Scientist: The target is a leucine-rich repeat domain-containing protein from Bacillota: MEETKREVLDVKDGNISKLNVSRGEDLAELYAQNNMLQELDLSANKKLKILECSGNPLRFIKAAAPGSDGMTLISLEAGRGGYVSLKLAPGVQQYNAEPDEGFEFDGWYDELGDRLCKDPVWNDTCGAGRTIVAWFRSK

The starting nanobody, numbered sequentially along its chain, is: EVQLVESGGGQVETGGSLRLSCQASGSTFSLYFMAWFRQRPGKEREFVATISSSGLSITYGSSVKGRFTISRDNAKSTVYLQMNSLKPEDTAVYYCYAFEYLQKSWGQGTQVTVSS

Here is the predicted structure of the unmutated complex.
Amino acid sequence: MEETKREVLDVKDGNISKLNVSRGEDLAELYAQNNMLQELDLSANKKLKILECSGNPLRFIKAAAPGSDGMTLISLEAGRGGYVSLKLAPGVQQYNAEPDEGFEFDGWYDELGDRLCKDPVWNDTCGAGRTIVAWFRSK
Amino acid sequence: EVQLVESGGGQVETGGSLRLSCQASGSTFSLYFMAWFRQRPGKEREFVATISSSGLSITYGSSVKGRFTISRDNAKSTVYLQMNSLKPEDTAVYYCYAFEYLQKSWGQGTQVTVSS
Repeated sequence: MEETKREVLDVKDGNISKLNVSRGEDLAELYAQNNMLQELDLSANKKLKILECSGNPLRFIKAAAPGSDGMTLISLEAGRGGYVSLKLAPGVQQYNAEPDEGFEFDGWYDELGDRLCKDPVWNDTCGAGRTIVAWFRSK
Repeated sequence: EVQLVESGGGQVETGGSLRLSCQASGSTFSLYFMAWFRQRPGKEREFVATISSSGLSITYGSSVKGRFTISRDNAKSTVYLQMNSLKPEDTAVYYCYAFEYLQKSWGQGTQVTVSS
């Protein structure tokens, strides 16, 4: 089966450090939980409707917003002291921030340094087309 | 704290190009998000472009998208703004901006003038 025609990819619990699905044009569901991913670029996966990527040390995630036909991107970055994950499902666009030992979550910020949300679990409906950054502070 | 010095401004005709540079001094340039803002005559300072510390996330203001390109060179502690297809409306003082969490710094600005 060619990778470009796969609709579902389940690689959870796999100790994977790199995942390249940029040729997965038909990918609709990605289960990548509990790996060692530091980055996840899903900007080419325009049909993606379901994403699970918790349990990874992710510092960068980019994905097409569901229902945007790839026209609007979600970009999450983690500042020093923690990690991020993105959950996509029908009606769900959820940002999750997980602090490292010795850190606590401060907030979600835009790319200019203004705070957007203080909840480490944020169900966003308007964040497309911008970079959203989780910032953490030392305890 | 980071200090920022812009350069590369000047006068250019409509349709021309300029490349702005912003040199950062300080030990932690690679941790900073970098941005360009501009202040047009009689207007408030407005967003032009930003690039994340990783270089992986880039955003442009709608009026410059497709004409301007932001980039960074962490080894030289420098951020660039390549400005193509310049218009008289792009006449402004261009400011470099850097932030890392609560640390925010502005440069003093460089003038760009686009003549008809």

Colleague: All the structures and binding outcomes here are computed, not measured.

Scientist: Would I regret ordering S57Y?

Colleague: Probably; predicted binding gets much worse. In CDR2, S57 hydrogen-bonds to target S75 and E77 and rests against E77 and T131. Tyrosine yields no reliable model of the complex, perhaps because its ring is hard to accommodate where a small hydroxyl fits.

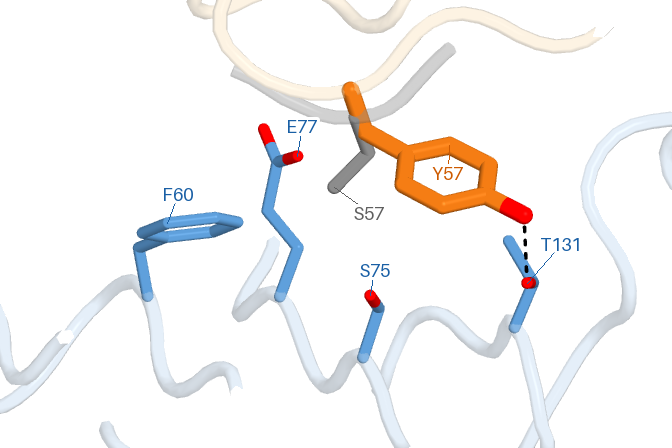
S57Y near target S75, E77 and T131, with the old side chain gray, the new one orange and target residues blue. Dashes in these pictures mark polar contacts in a single prediction; the text counts only contacts that most of the models share.

Scientist: Does Y101W give the target a stronger partner than the parent sequence?

Colleague: No, a much weaker one is predicted. Y101 in CDR3 hydrogen-bonds to target D106 and lies against D106, W135 and R137. Tryptophan keeps these contacts and adds target Y109, but binder S57 loses its bond to S75 and its backbone bond to E77, while binder Y97 stops packing on target L112. The larger ring may shift the whole nanobody.

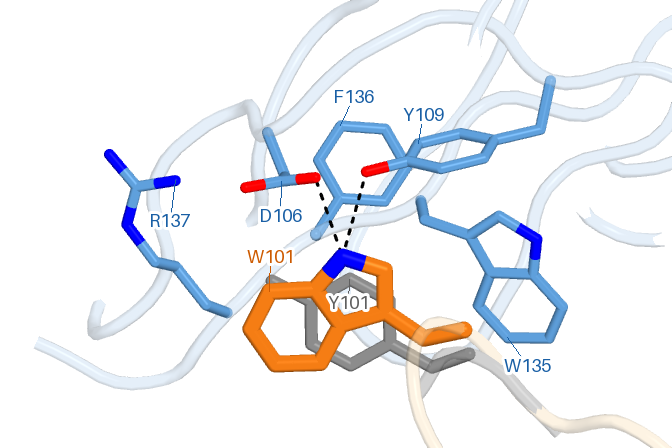
Y101W beside target D106, Y109, W135 and R137.

Scientist: Would you expect F33W+S52K to help the binder engage?

Colleague: No, it should greatly hinder engagement. F33 in CDR1 sits against target V133 and W135, and S52 in CDR2 hydrogen-bonds to target E77. The variant has no convincing docked structure, and I can't separate the effects of the replacements.

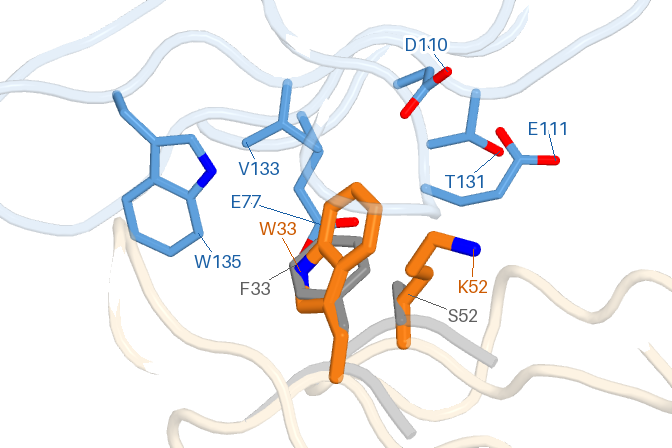
F33W+S52K near target E77, V133 and W135.

Scientist: Does S57V+Y101L bind more tightly or more loosely?

Colleague: Far more loosely, by prediction, and its placement is uncertain. Neither new side chain can hydrogen-bond as the old ones do to target S75, E77 and D106, so either could be responsible.

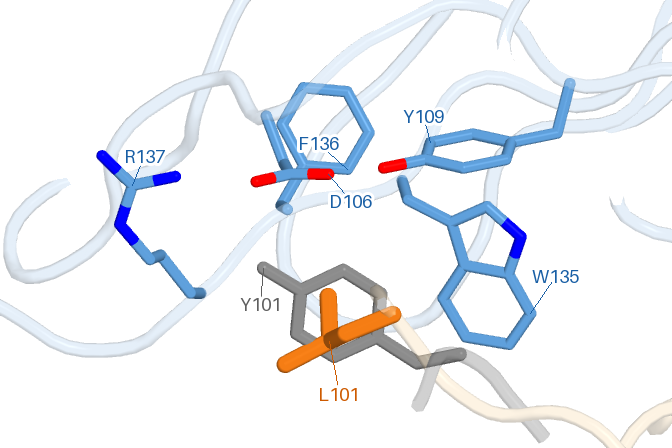
Y101L near target D106, W135 and R137.

Scientist: In what direction, if any, would F99Y move binding?

Colleague: Upward, in the prediction. This CDR3 ring already nestles against target E111, L112, G113 and W135. Tyrosine keeps that packing and adds hydrogen bonds to target W135 and the D110 backbone, which apparently outweigh losing binder S57's backbone bond to E77. F99Y joins the parent sequence.

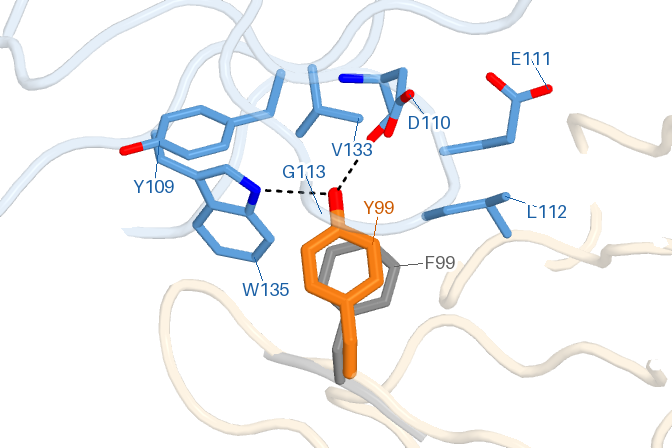
F99Y among target D110, E111, L112, G113 and W135.

Scientist: Is S57T something I'd regret ordering?

Colleague: Probably; modelled binding gets worse. Threonine retains the hydrogen bond to target E77 but gives up the one to S75 and the packing on T131. Its extra methyl may fit this setting less well.

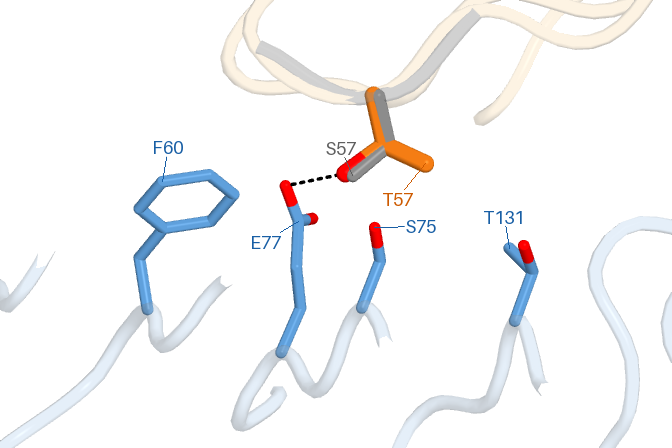
S57T near target S75, E77 and T131.

Scientist: Does S57T+I58K make a stronger partner?

Colleague: No, a weaker one is expected. T57 bonds to target E77 and touches S75 and T131, but the S75 hydrogen bond disappears, as does binder S54's bond to E77. Neighboring position 58 makes no lasting contact as either isoleucine or lysine.

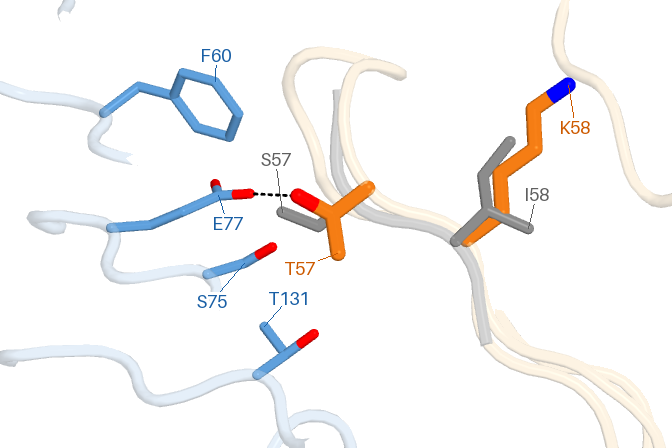
S57T+I58K with target F60, S75, E77 and T131.

Scientist: Should T28D+F33W help engagement?

Colleague: Yes, it is predicted to help. In CDR1, W33 trades target W135 for broader packing on E77, E111 and T131, while keeping V133. Position 28 has no persistent contact before or after. Binder T59 gains a hydrogen bond to T131 and S57 recovers its backbone bond to E77, though S57 leaves T131 and binder E100 leaves W135. The larger ring plausibly fills space better, but its contribution isn't isolated. Both replacements carry forward.

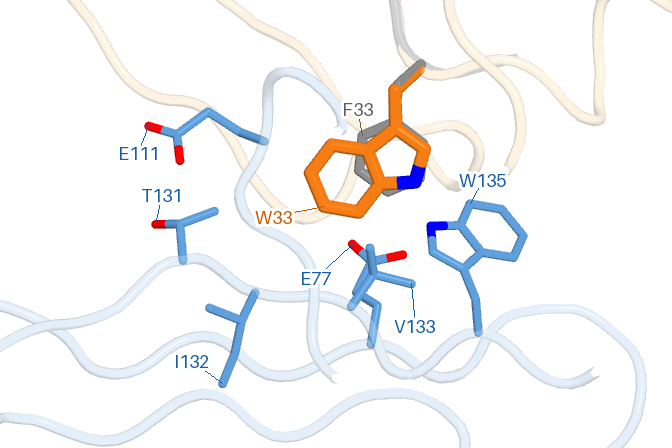
F33W beside target E77, E111, T131 and V133.

Scientist: Is L56S+Y101R tighter or looser than this parent sequence?

Colleague: Much looser, the predictions say, with no dependable binding arrangement. L56 in CDR2 packs against target F60, and its backbone bonds to K62. Serine offers little hydrophobic surface, while arginine at 101 would bring positive charge near target R137. Either might hurt.

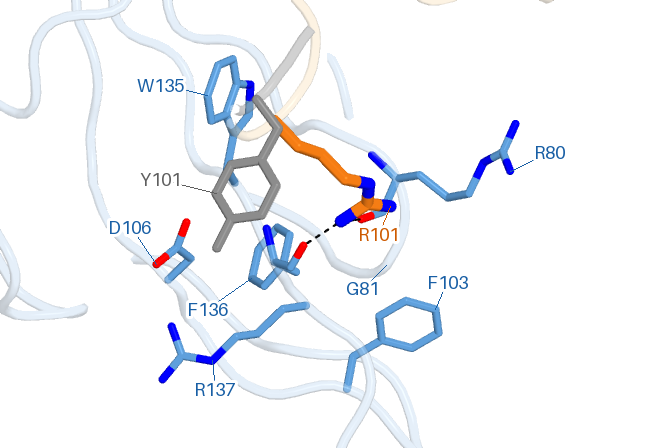
Y101R near target D106, W135 and R137.

Scientist: Which way would T50N+Y101W move binding?

Colleague: Sharply downward, as computed, and the complex isn't reliably modelled. T50 in CDR2 normally rests against target E111. Y101W is unfavorable alone in an earlier parent sequence, so it may be enough to explain this.

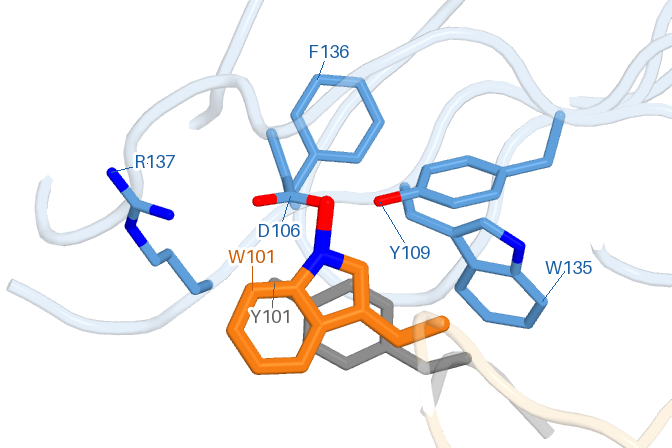
Y101W with target D106, Y109, W135 and R137.

Scientist: Would I regret Y101M+L102F?

Colleague: Probably; predicted binding is far worse, with no trustworthy pose. Methionine lacks the ring and hydroxyl that Y101 presents to target W135 and D106. L102 only grazes target Y109, so I suspect position 101, without being able to prove it.

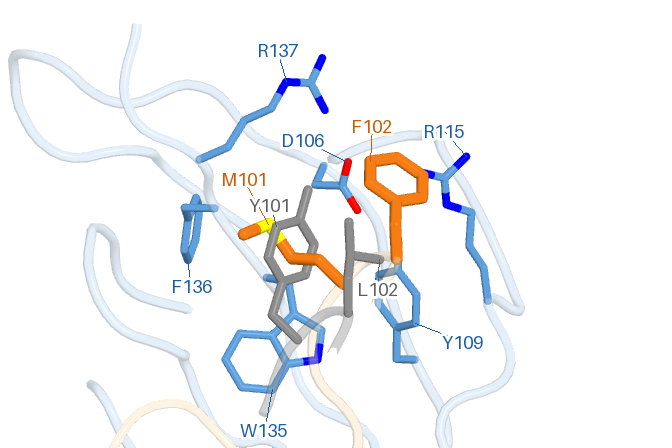
Y101M+L102F near target D106, Y109 and W135.

Scientist: Does L31S+Q103N give the target a stronger partner?

Colleague: Yes, a stronger one is predicted. Position 31 in CDR1 just brushes target R80 and W135 either way, and 103 in CDR3 has no steady contact. Binder E100 regains W135, but binder S57 and T59 lose hydrogen bonds to target S75 and T131, and binder K104 loses a salt bridge to target D114. The contacts don't explain the gain. Both replacements enter the parent sequence.

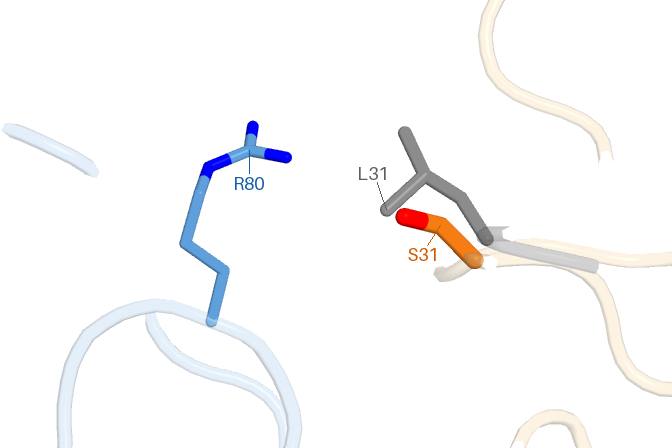
L31S near target R80.

Scientist: Would S57T+I58K help in this background?

Colleague: No, predicted engagement seems unaffected. Serine and threonine both hydrogen-bond to target E77, and position 58 still makes no stable contact. The parent sequence stays as it is.

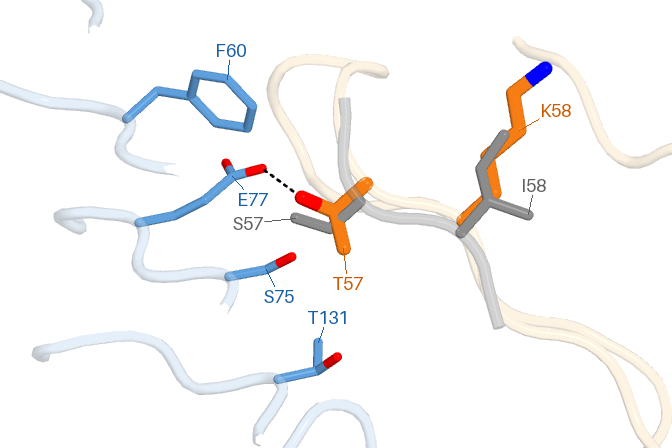
S57T+I58K near target S75, E77 and T131.

Scientist: And S57T alone, tighter or looser?

Colleague: Neither; it is expected to bind about as well, so it isn't adopted. The bond to target E77 persists, and binder W33 picks up target W135. Threonine may cost less now because the parent sequence has already lost the S75 bond.

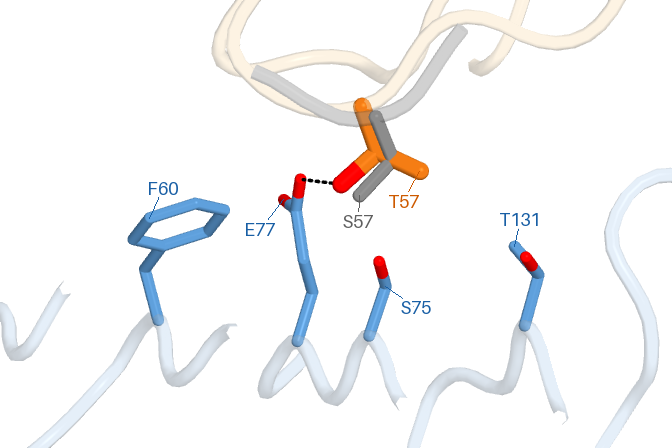
S57T with target F60, S75, E77 and T131.

Scientist: Where would S57R+L102T take binding?

Colleague: Far downward, in the prediction, with no clear docking position. Arginine could in principle pair with target E77, but may be too long to replace serine's close hydrogen bond. The change at 102, which only skims target Y109, could also contribute.

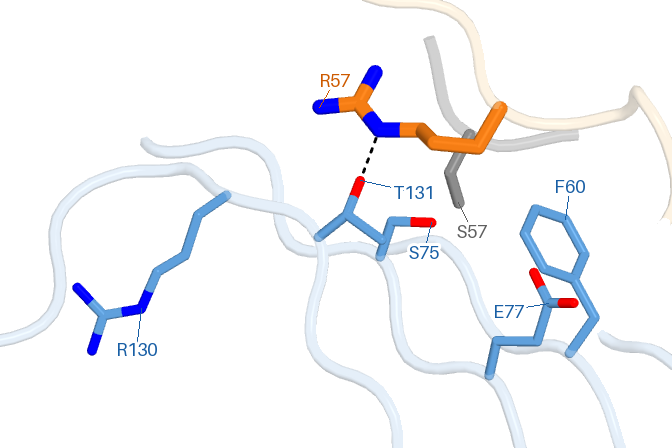
S57R near target S75, E77 and T131.

Scientist: Is Y99F one I'd regret ordering?

Colleague: Probably; computed binding gets much worse. Phenylalanine still packs on target E111, L112 and G113, but loses the hydrogen bond to the D110 backbone and all contact with W135. A new salt bridge between binder E100 and target R80 doesn't compensate. This reversal points to the hydroxyl as an anchor.

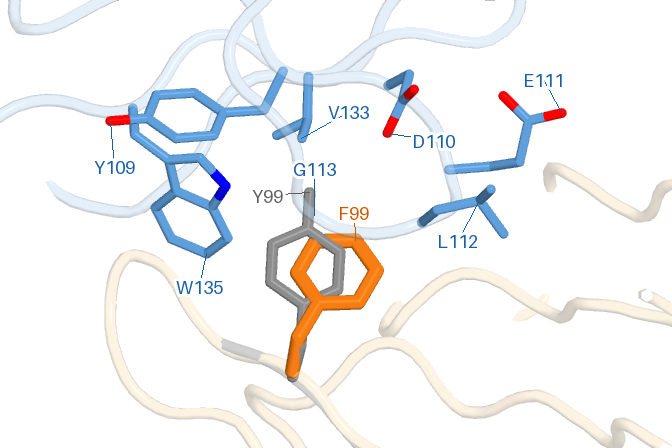
Y99F among target D110, E111, L112, G113 and W135.

Scientist: Does S54K+S57Y make a stronger partner?

Colleague: No, a far weaker one is predicted. Both CDR2 serines give up hydrogen bonds to target E77. K54 lies against target F60, while Y57 bonds to the target's I61 and L76 backbones and packs on K62, S75, L76 and T131. Binder S52 also loses E77, although S53 gains it. The new contacts seem a poor exchange for the serine network.

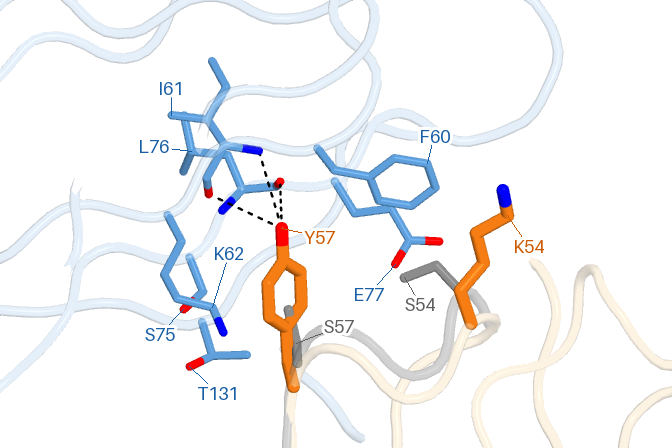
S54K+S57Y near target F60, I61, L76 and E77.

Scientist: Which design comes out best overall?

Colleague: The one carrying T28D+L31S+F33W+F99Y+Q103N: EVQLVESGGGQVETGGSLRLSCQASGSDFSSYWMAWFRQRPGKEREFVATISSSGLSITYGSSVKGRFTISRDNAKSTVYLQMNSLKPEDTAVYYCYAYEYLNKSWGQGTQVTVSS

It is predicted to bind far better than the start, with a confidently modelled interface. In this complex, binder D28 also forms a salt bridge with target R80.

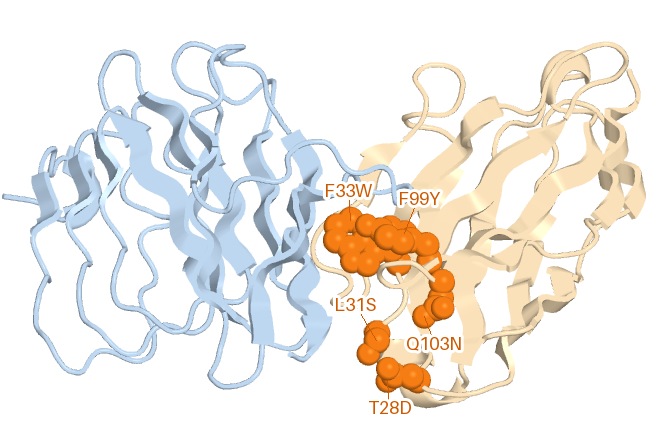
The final complex, target pale blue and binder pale orange, with side chains that differ from the start as orange spheres.

Scientist: So what does this target want from a binder?

Colleague: The predictions favor small hydroxyl side chains at binder 52, 54 and 57 around target E77, and aromatics along the target's D106 to R137 face. Tyrosine at 99 has the clearest support, bonding to D110 and W135. Tyrosine also suits 101, against D106, W135 and R137, where every variant that replaces it fares much worse. W33 and D28 are favored as a pair.

Binder F37, F47 and Y97 cover target L112, L56 meets F60, and K104 bonds to the G113 backbone, though none is tested alone. The predictions argue against bulky or long basic replacements for the CDR2 serines, against removing the hydroxyl at 99, and against assuming that extra contacts mean a better fit.